# Nanobody mutations against a putative Vibrio quinol monooxygenase

The target, a putative quinol monooxygenase from an unclassified Vibrio (possibly one domain of it): MANLTILAKIEAKPGQSEFVKQEVLKLVTPSRQDEGCIEYRLQADNNNDGLFVMFEVWQSSEMLKKHMETEHFQAFVKNTEGKIEPLVVNEMTELA

The starting nanobody: EVQLVESGGGLVQAGGSLRLSCVASGITKGRLNLAWYRQPPGNERDWVATIIFGLKFYADSVKGRFTVSRDNAKNTLYLQMNSLEPEDTATYYCWDQNNDIWGQGTLVTVSS

Predicted starting complex, target first:
């Protein structure tokens, strides 16, 4: 079965960039330890200090769902509530 | 191609409830990550709710009153709207994040 590639866009509301950056950084190490995680790499936009993109590769959508149920992911959601724009999660096909 | 059709809008008195549906068809790839938006008369579209892999997210203005849900067998997204207020009057749209496809909208009017 092909792996699931994800681009997750996390955009901080005005004035929240540093807070959101710290919260999303906290996700990286625990998420890399989640079952089925192949890649979990945080990107910061060079022109918008509130815009972050997580590049993720998972063994399956079931593993991604389990990741989103973890305490570390739930804490991220709770801590950033009201401080980010609506999350956008794009499912991708790796072409090369 | 993905097509989205909203239904369930109508006229309701303040304090009332409505349930909106968004039926998706033409799904050929990937999993639909779906959202509800609304456009009040004369205003911009505002985000209402999103469902991503079973996780539900809500705008502050609707939290506790609206519930988003999905029936995968029917390829249908629902929005249960309770304790409706006149400020909820809007055309409600379903949006597919992956395909950037919008439905035609369903009008909800909440009278005082």
């Amino acid at each position: 079965m092909a792996n699931l590639t994800i681009l997750a866009k996390i955009e901080a509301k005005p004035g929240q960039s540093e807070f959101v950056k710290q919260e999303v950084l906290k996700l990286v190490t625990p998420s890399r330890q989640d079952e089925g995680c192949i890649e979990y790499r945080l990107q910061a936009d060079n022109n918008n200090d509130g815009l972050f993109v997580m590049f993720e590769v998972w063994q399956s959508s079931e593993m991604l769902k389990k990741h989103m149920e973890t305490e570390h992911f739930q804490a991220f959601v709770k801590n950033t509530e009201g401080k980010i724009e609506p999350l956008v999660v794009n499912e991708m096909t790796e072409l090369a | 191609e993905v097509q989205l059709v909203e239904s369930g809008g109508g006229l309701v008195q303040a304090g009332g409830s409505l349930r909106l549906s968004c039926v998706a068809s033409g799904i050929t790839k990937g999993r639909l990550n779906l959202a509800w938006y609304r456009q009040p008369p004369g205003n911009e579209r505002d985000w209402v709710a999103t469902i991503i892999f079973g996780l539900k997210f809500y705008a502050d203005s609707v939290k506790g009153r609206f519930t988003v849900s999905r029936d995968n067998a029917k390829n249908t997204l629902y929005l249960q709207m309770n304790s409706l207020e006149p400020e909820d009057t809007a055309t409600y749209y379903c949006w597919d994040q992956n395909n950037d496809i919008w439905g035609q909208g369903t009008l909800v009017t909440v009278s005082s």

The site spans a helical face of the target, including Leu64, Met68, Phe73 and Val77, and an adjacent stretch from Pro86 to Glu91 that is mostly strand. The nanobody's CDR2 lays hydrophobic side chains across both, while CDR1 and CDR3 hydrogen-bond to the strand. Numbering runs sequentially along each chain and follows no antibody scheme.

All structures and binding effects here are computed, not measured. Every mutation is in the nanobody, and each mutant is made from and compared with the working design, the best so far.

1. What happens with Asn33 to Gln, Leu55 to Phe and Gln97 to His? Asn33 and Gln97 hydrogen-bond to the target strand's backbone, and Leu55 rests on target Met68 and Phe73.

Prediction: The mutant is expected to reduce affinity sharply, and no reliable complex emerges. Backbone hydrogen bonds demand precise reach, which the replacements may lack, but the bulkier Phe55 could also be responsible.

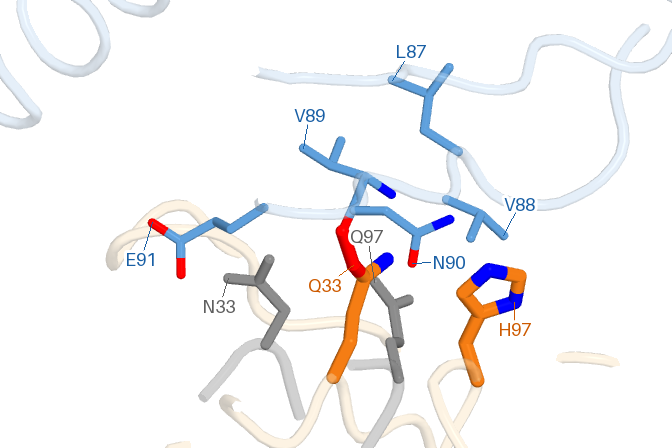
Gln97 to His and Asn33 to Gln beside target Leu87 to Glu91, with old side chains gray, new ones orange and target residues blue. Each close-up shows one of several predicted models, with close polar atoms joined by dashes; a bond that most other predictions lack is treated as absent in the text.

2. How do Phe53 to Tyr, Leu55 to Ile and Phe57 to Ser fare? In CDR2, Phe53 touches target Leu64, Met68 and Glu91, Leu55 touches Met68 and Phe73, and Phe57 touches Val77 and Leu87.

Prediction: Together they are predicted to weaken binding. The binding mode is uncertain, though trading the Phe57 ring for a small polar group plausibly uncovers hydrophobic surface.

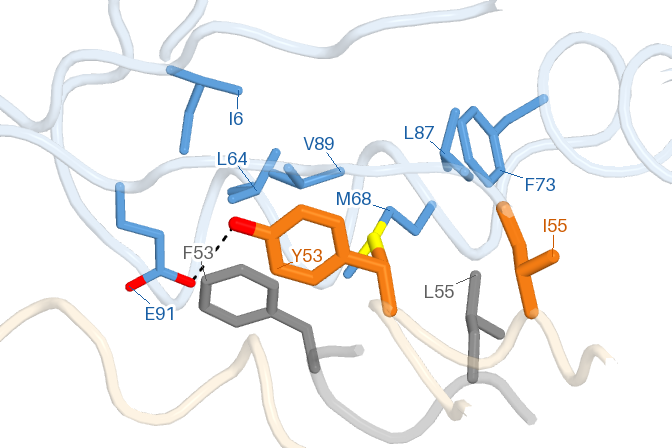
Phe53 to Tyr and Leu55 to Ile near target Leu64, Met68, Phe73 and Glu91.

3. What about Arg31 to Tyr, Phe53 to Ile and Leu55 to Ile? Arg31, in CDR1, only grazes target Glu91, while the other two flank target Met68.

Prediction: Affinity is expected to fall. With no dependable model of the complex, the cause cannot be assigned to any one mutation.

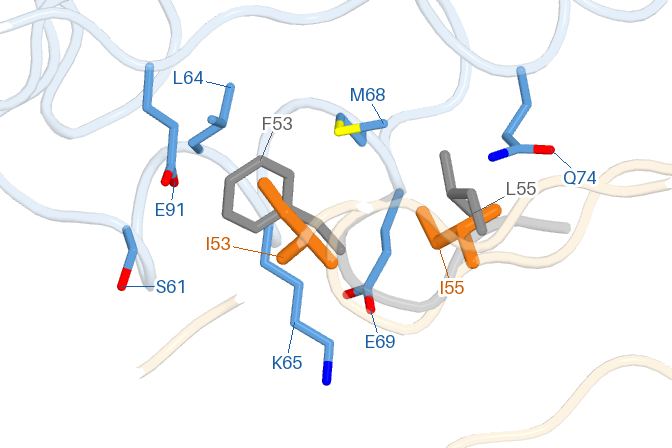
Phe53 to Ile and Leu55 to Ile near target Leu64, Lys65, Met68 and Glu69.

4. What follows from Gly30 to Arg, Arg31 to Tyr and Phe53 to Met? The first two lightly brush target Glu91, and Phe53 lies against Leu64, Met68 and Glu91.

Prediction: These are predicted to weaken binding, again without a trustworthy pose. Losing glycine's flexibility might distort CDR1, although that mutation is not isolated.

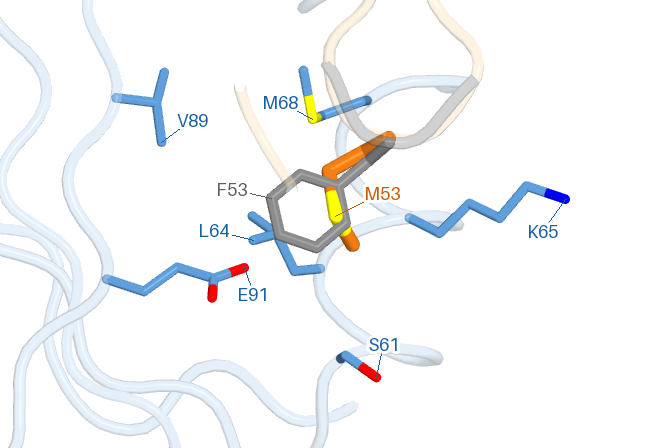
Phe53 to Met, overlaid on the earlier design's pose, near target Leu64, Met68 and Glu91.

5. What does Ile52 to Trp do alone? This CDR2 residue sits between helix and strand, against target Met68, Leu87 and Val89.

Prediction: It is expected to reduce affinity. The nanobody cannot be placed with confidence; perhaps the large indole does not fit among its present neighbours.

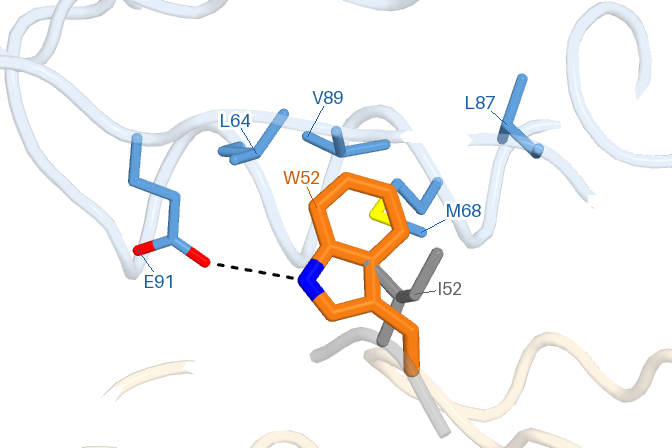
Ile52 to Trp near target Met68, Leu87 and Val89.

6. And Ile52 to Trp together with Leu55 to Val and Asn98 to Gln? Ile52 and Leu55 share target Met68, while Asn98, in CDR3, hydrogen-bonds to target Asn90 and the Glu91 backbone.

Prediction: The combination is predicted to strengthen binding greatly and becomes the working design. Trp52 keeps the isoleucine's partners, Val55 meets target Lys65, Met68 and Glu69, and Gln98 only skims the strand. Nanobody Phe57 moves from target Leu87 to Phe73, Tyr37 replaces Trp47 against target Pro86, and Asn33 loses its bond to the strand backbone. Since Trp52 alone fares worse, its effect seems to depend on context. The smaller Val55 may make room for it, but Gln98 could matter too.

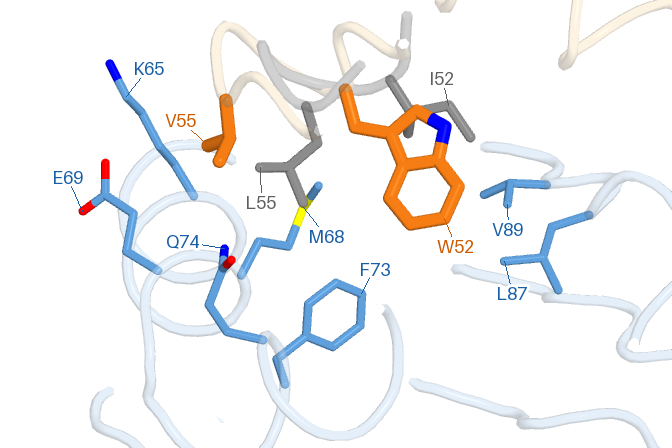
Ile52 to Trp and Leu55 to Val near target Lys65, Met68, Glu69, Leu87 and Val89.

7. What is the effect of Phe53 to Leu? The ring contacts target Leu64, Met68 and Glu91.

Prediction: Leucine is expected to enhance affinity, and this mutant is now the working design. Leu53 nestles against target Ser61, Leu64, Lys65 and Met68. Nanobody Trp52 gains a hydrogen bond to target Glu91, and Gln97 pairs backbone to backbone with target Val89. Leucine probably fits the helix better and lets its neighbours settle.

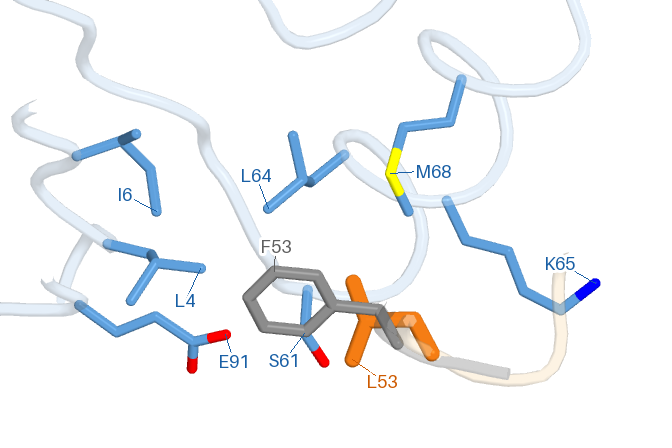
Phe53 to Leu near target Ser61, Leu64, Lys65, Met68 and Glu91.

8. How does Lys56 to Pro fare? This CDR2 lysine has no lasting contact with the target.

Prediction: Binding is predicted to weaken markedly. Pro56 makes no steady contact either, but proline restricts the backbone and may reshape the loop. Despite some new contacts, the nanobody loses the Trp52 bond to target Glu91, the Gln97 backbone pairing and the Trp95 contact with target Leu87.

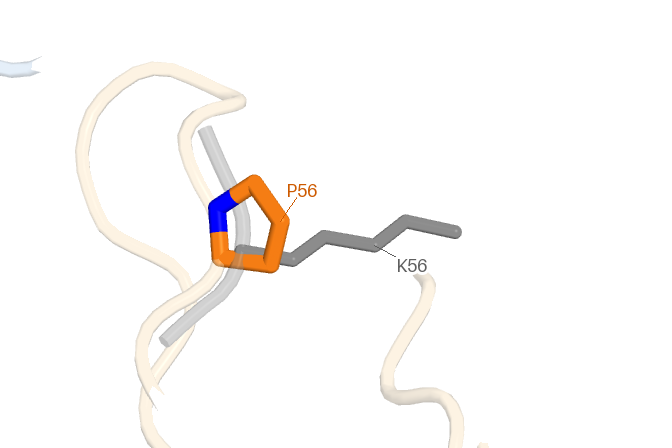
Lys56 to Pro, with no target residue near enough to draw.

9. What comes of Arg31 to Ala, Asn33 to Gln and Thr50 to Gln? In the working design, Arg31 forms a salt bridge with target Glu91 and Asn33 hydrogen-bonds to it. Thr50, in CDR2, has no regular partner on the target.

Prediction: A large drop in affinity is expected. The salt bridge disappears, Gln33 still bonds to Glu91, and Gln50 finds no partner. These contacts cannot show which mutation is responsible.

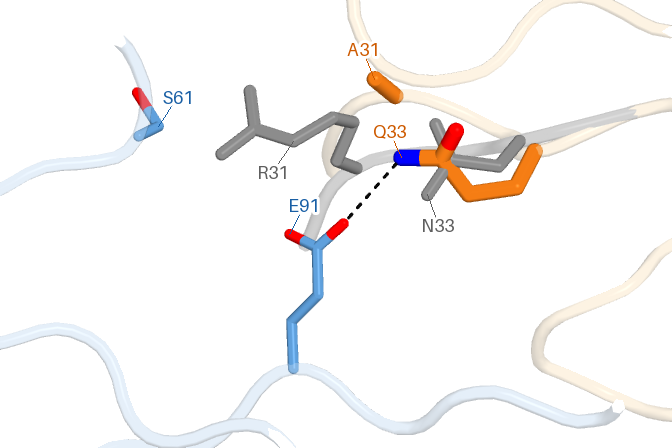
Asn33 to Gln and Arg31 to Ala near target Ser61 and Glu91.

10. What about Arg31 to His, Trp52 to Arg and Tyr58 to Ile? Arg31 and Trp52 both engage target Glu91, Trp52 also covers Met68 and Val89, and Tyr58 grazes target Glu81.

Prediction: This set is predicted to weaken binding severely. His31 and Ile58 make no steady contact, while Arg52 stays against Met68 and Val89 and bonds to the target's Leu87 backbone. Glu91 loses its nanobody partners, Asn33 included, and Trp95 leaves target Leu87 and Val88. Placing a charge on a hydrophobic patch may add to the cost.

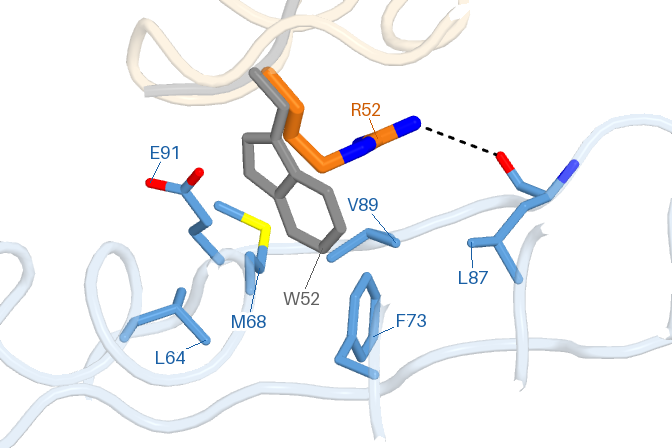
Trp52 to Arg near target Met68, Leu87, Val89 and Glu91.

11. What happens with Leu53 to Trp, Tyr58 to Arg and Gln97 to Phe? Leu53 fits against the target's helix, Tyr58 brushes target Glu81, and Gln97 pairs with target Val89.

Prediction: They are expected to reduce affinity greatly, leaving no credible pose. Tryptophan may be too bulky where leucine outperforms phenylalanine, but the other mutations could contribute.

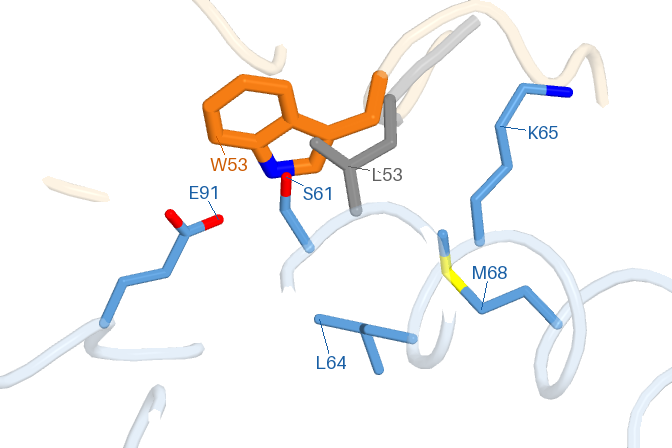
Leu53 to Trp, overlaid on the earlier design's pose, near target Ser61, Leu64, Lys65 and Met68.

12. What does Phe57 to Tyr do? The phenyl ring lies on target Phe73, Gln74 and Val77.

Prediction: The added hydroxyl is predicted to weaken binding substantially. Tyr57 keeps those partners and hydrogen-bonds to the target's Met68 backbone, while nanobody Trp47 loses target Val77. The contacts hardly explain so large a loss; burying the hydroxyl may cost more than its bond returns.

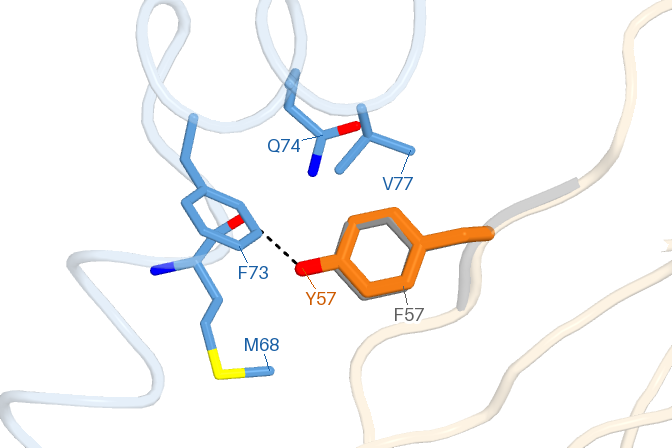
Phe57 to Tyr near target Met68, Phe73, Gln74 and Val77.

13. How do Asn33 to Ser, Leu53 to Val and Asp100 to Ser fare? Asn33 bonds to target Glu91, Leu53 lies along the helix, and Asp100, in CDR3, leans on target Val88.

Prediction: Affinity is expected to stay about the same, and the working design is kept. The serines make only faint contact, while Val53 retains target Lys65 and Met68. Nanobody Trp95 exchanges its strand packing for a hydrogen bond to the target's Leu87 backbone, which may offset the losses.

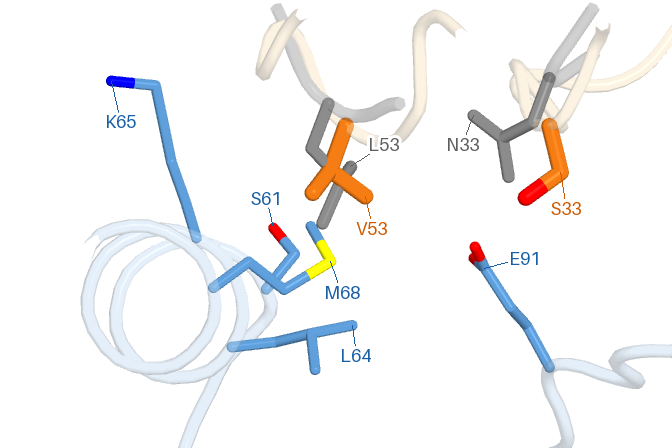
Leu53 to Val and Asn33 to Ser near target Lys65, Met68 and Glu91.

14. What follows from Arg31 to Lys, Leu53 to Arg and Phe57 to Tyr? Arg31 pairs with target Glu91, and Leu53 and Phe57 cover the target's helical face.

Prediction: Much weaker binding is predicted, with no convincing placement. Tyr57 is costly by itself and could account for this, although Arg53 might also be repelled by target Lys65.

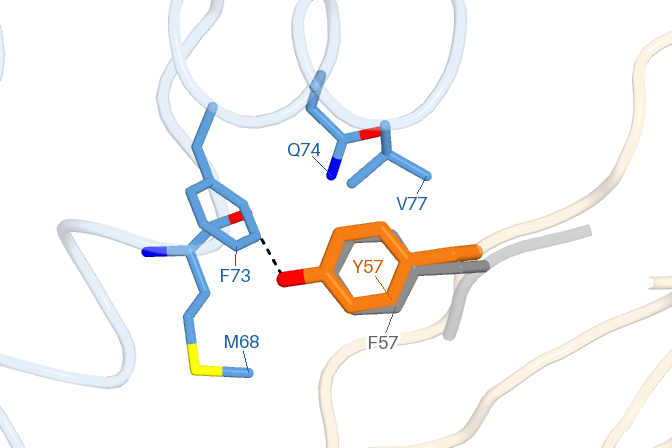
Phe57 to Tyr beside target Met68, Phe73, Gln74 and Val77.

15. What does Arg31 to Ala do alone? The arginine forms a salt bridge with target Glu91.

Prediction: Binding is predicted to be essentially unchanged, so the working design stays. Ala31 has no steady contact, suggesting that the salt bridge contributes little. The loss in mutant 9 therefore probably involves Gln33, Gln50 or the combination.

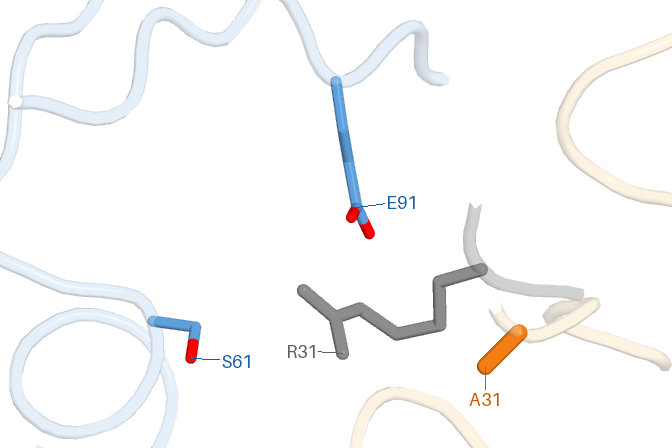
Arg31 to Ala near target Ser61 and Glu91.

16. What about Asn33 to Tyr, Leu53 to Ser and Asp100 to Tyr? These residues meet target Glu91, the helix around Met68, and Val88, respectively.

Prediction: The mutant is expected to reduce affinity steeply. Both tyrosines pack and hydrogen-bond along the target strand, but Ser53 scarcely reaches the helix. Nanobody Trp52 loses its bond to target Glu91, and Trp95 its strand packing. Lost hydrophobic contact at 53 is a plausible cause, as is crowding by the new rings.

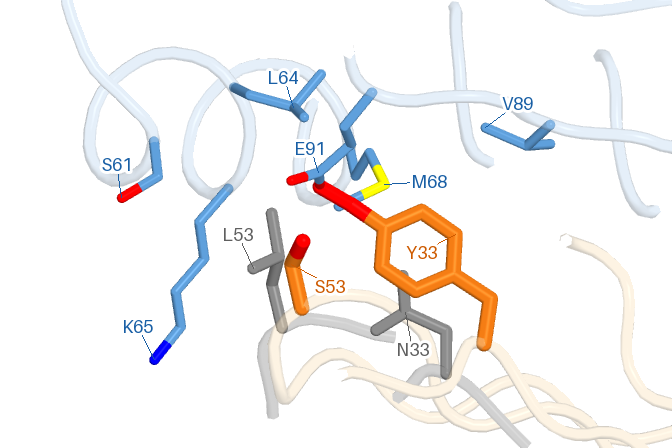
Leu53 to Ser and Asn33 to Tyr near target Lys65, Met68, Val89 and Glu91.

The best design is mutant 7, which carries Ile52 to Trp, Phe53 to Leu, Leu55 to Val and Asn98 to Gln. It has a confidently modelled interface and is predicted to bind far more strongly than the starting nanobody.

Its sequence: EVQLVESGGGLVQAGGSLRLSCVASGITKGRLNLAWYRQPPGNERDWVATIWLGVKFYADSVKGRFTVSRDNAKNTLYLQMNSLEPEDTATYYCWDQQNDIWGQGTLVTVSS

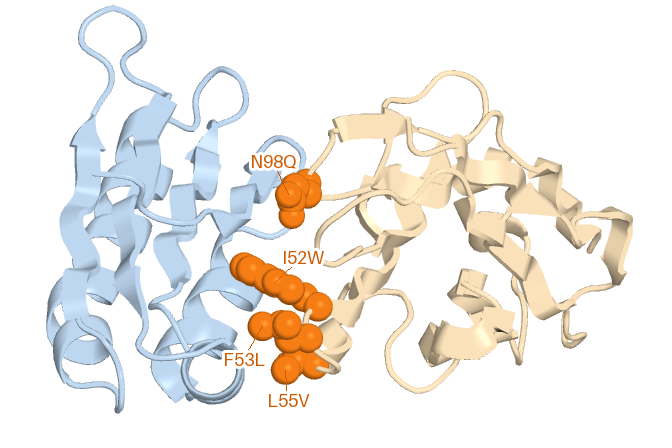
The final complex, with the target pale blue, the nanobody pale orange and side chains that differ from the start as orange spheres.

For this target, the predictions favor a closely fitted hydrophobic CDR2 around target Met68. That means Trp52 between helix and strand, accompanied by Val55 and Gln98; a moderate aliphatic side chain at 53, preferably leucine; and phenylalanine at 57 over target Phe73 and Val77. Along the target strand, the favored design packs Trp95 on Pro86 to Val88, pairs the Gln97 backbone with Val89, and hydrogen-bonds Trp52 to Glu91. The Arg31 salt bridge appears dispensable.

The predictions argue against proline at nanobody position 56 and tyrosine at 57. Less certainly, since they appear only in combinations, they disfavor a charge at 52 and bulky, charged or small polar residues at 53. An extra hydrogen bond appears to be worth little here unless the surrounding fit is preserved.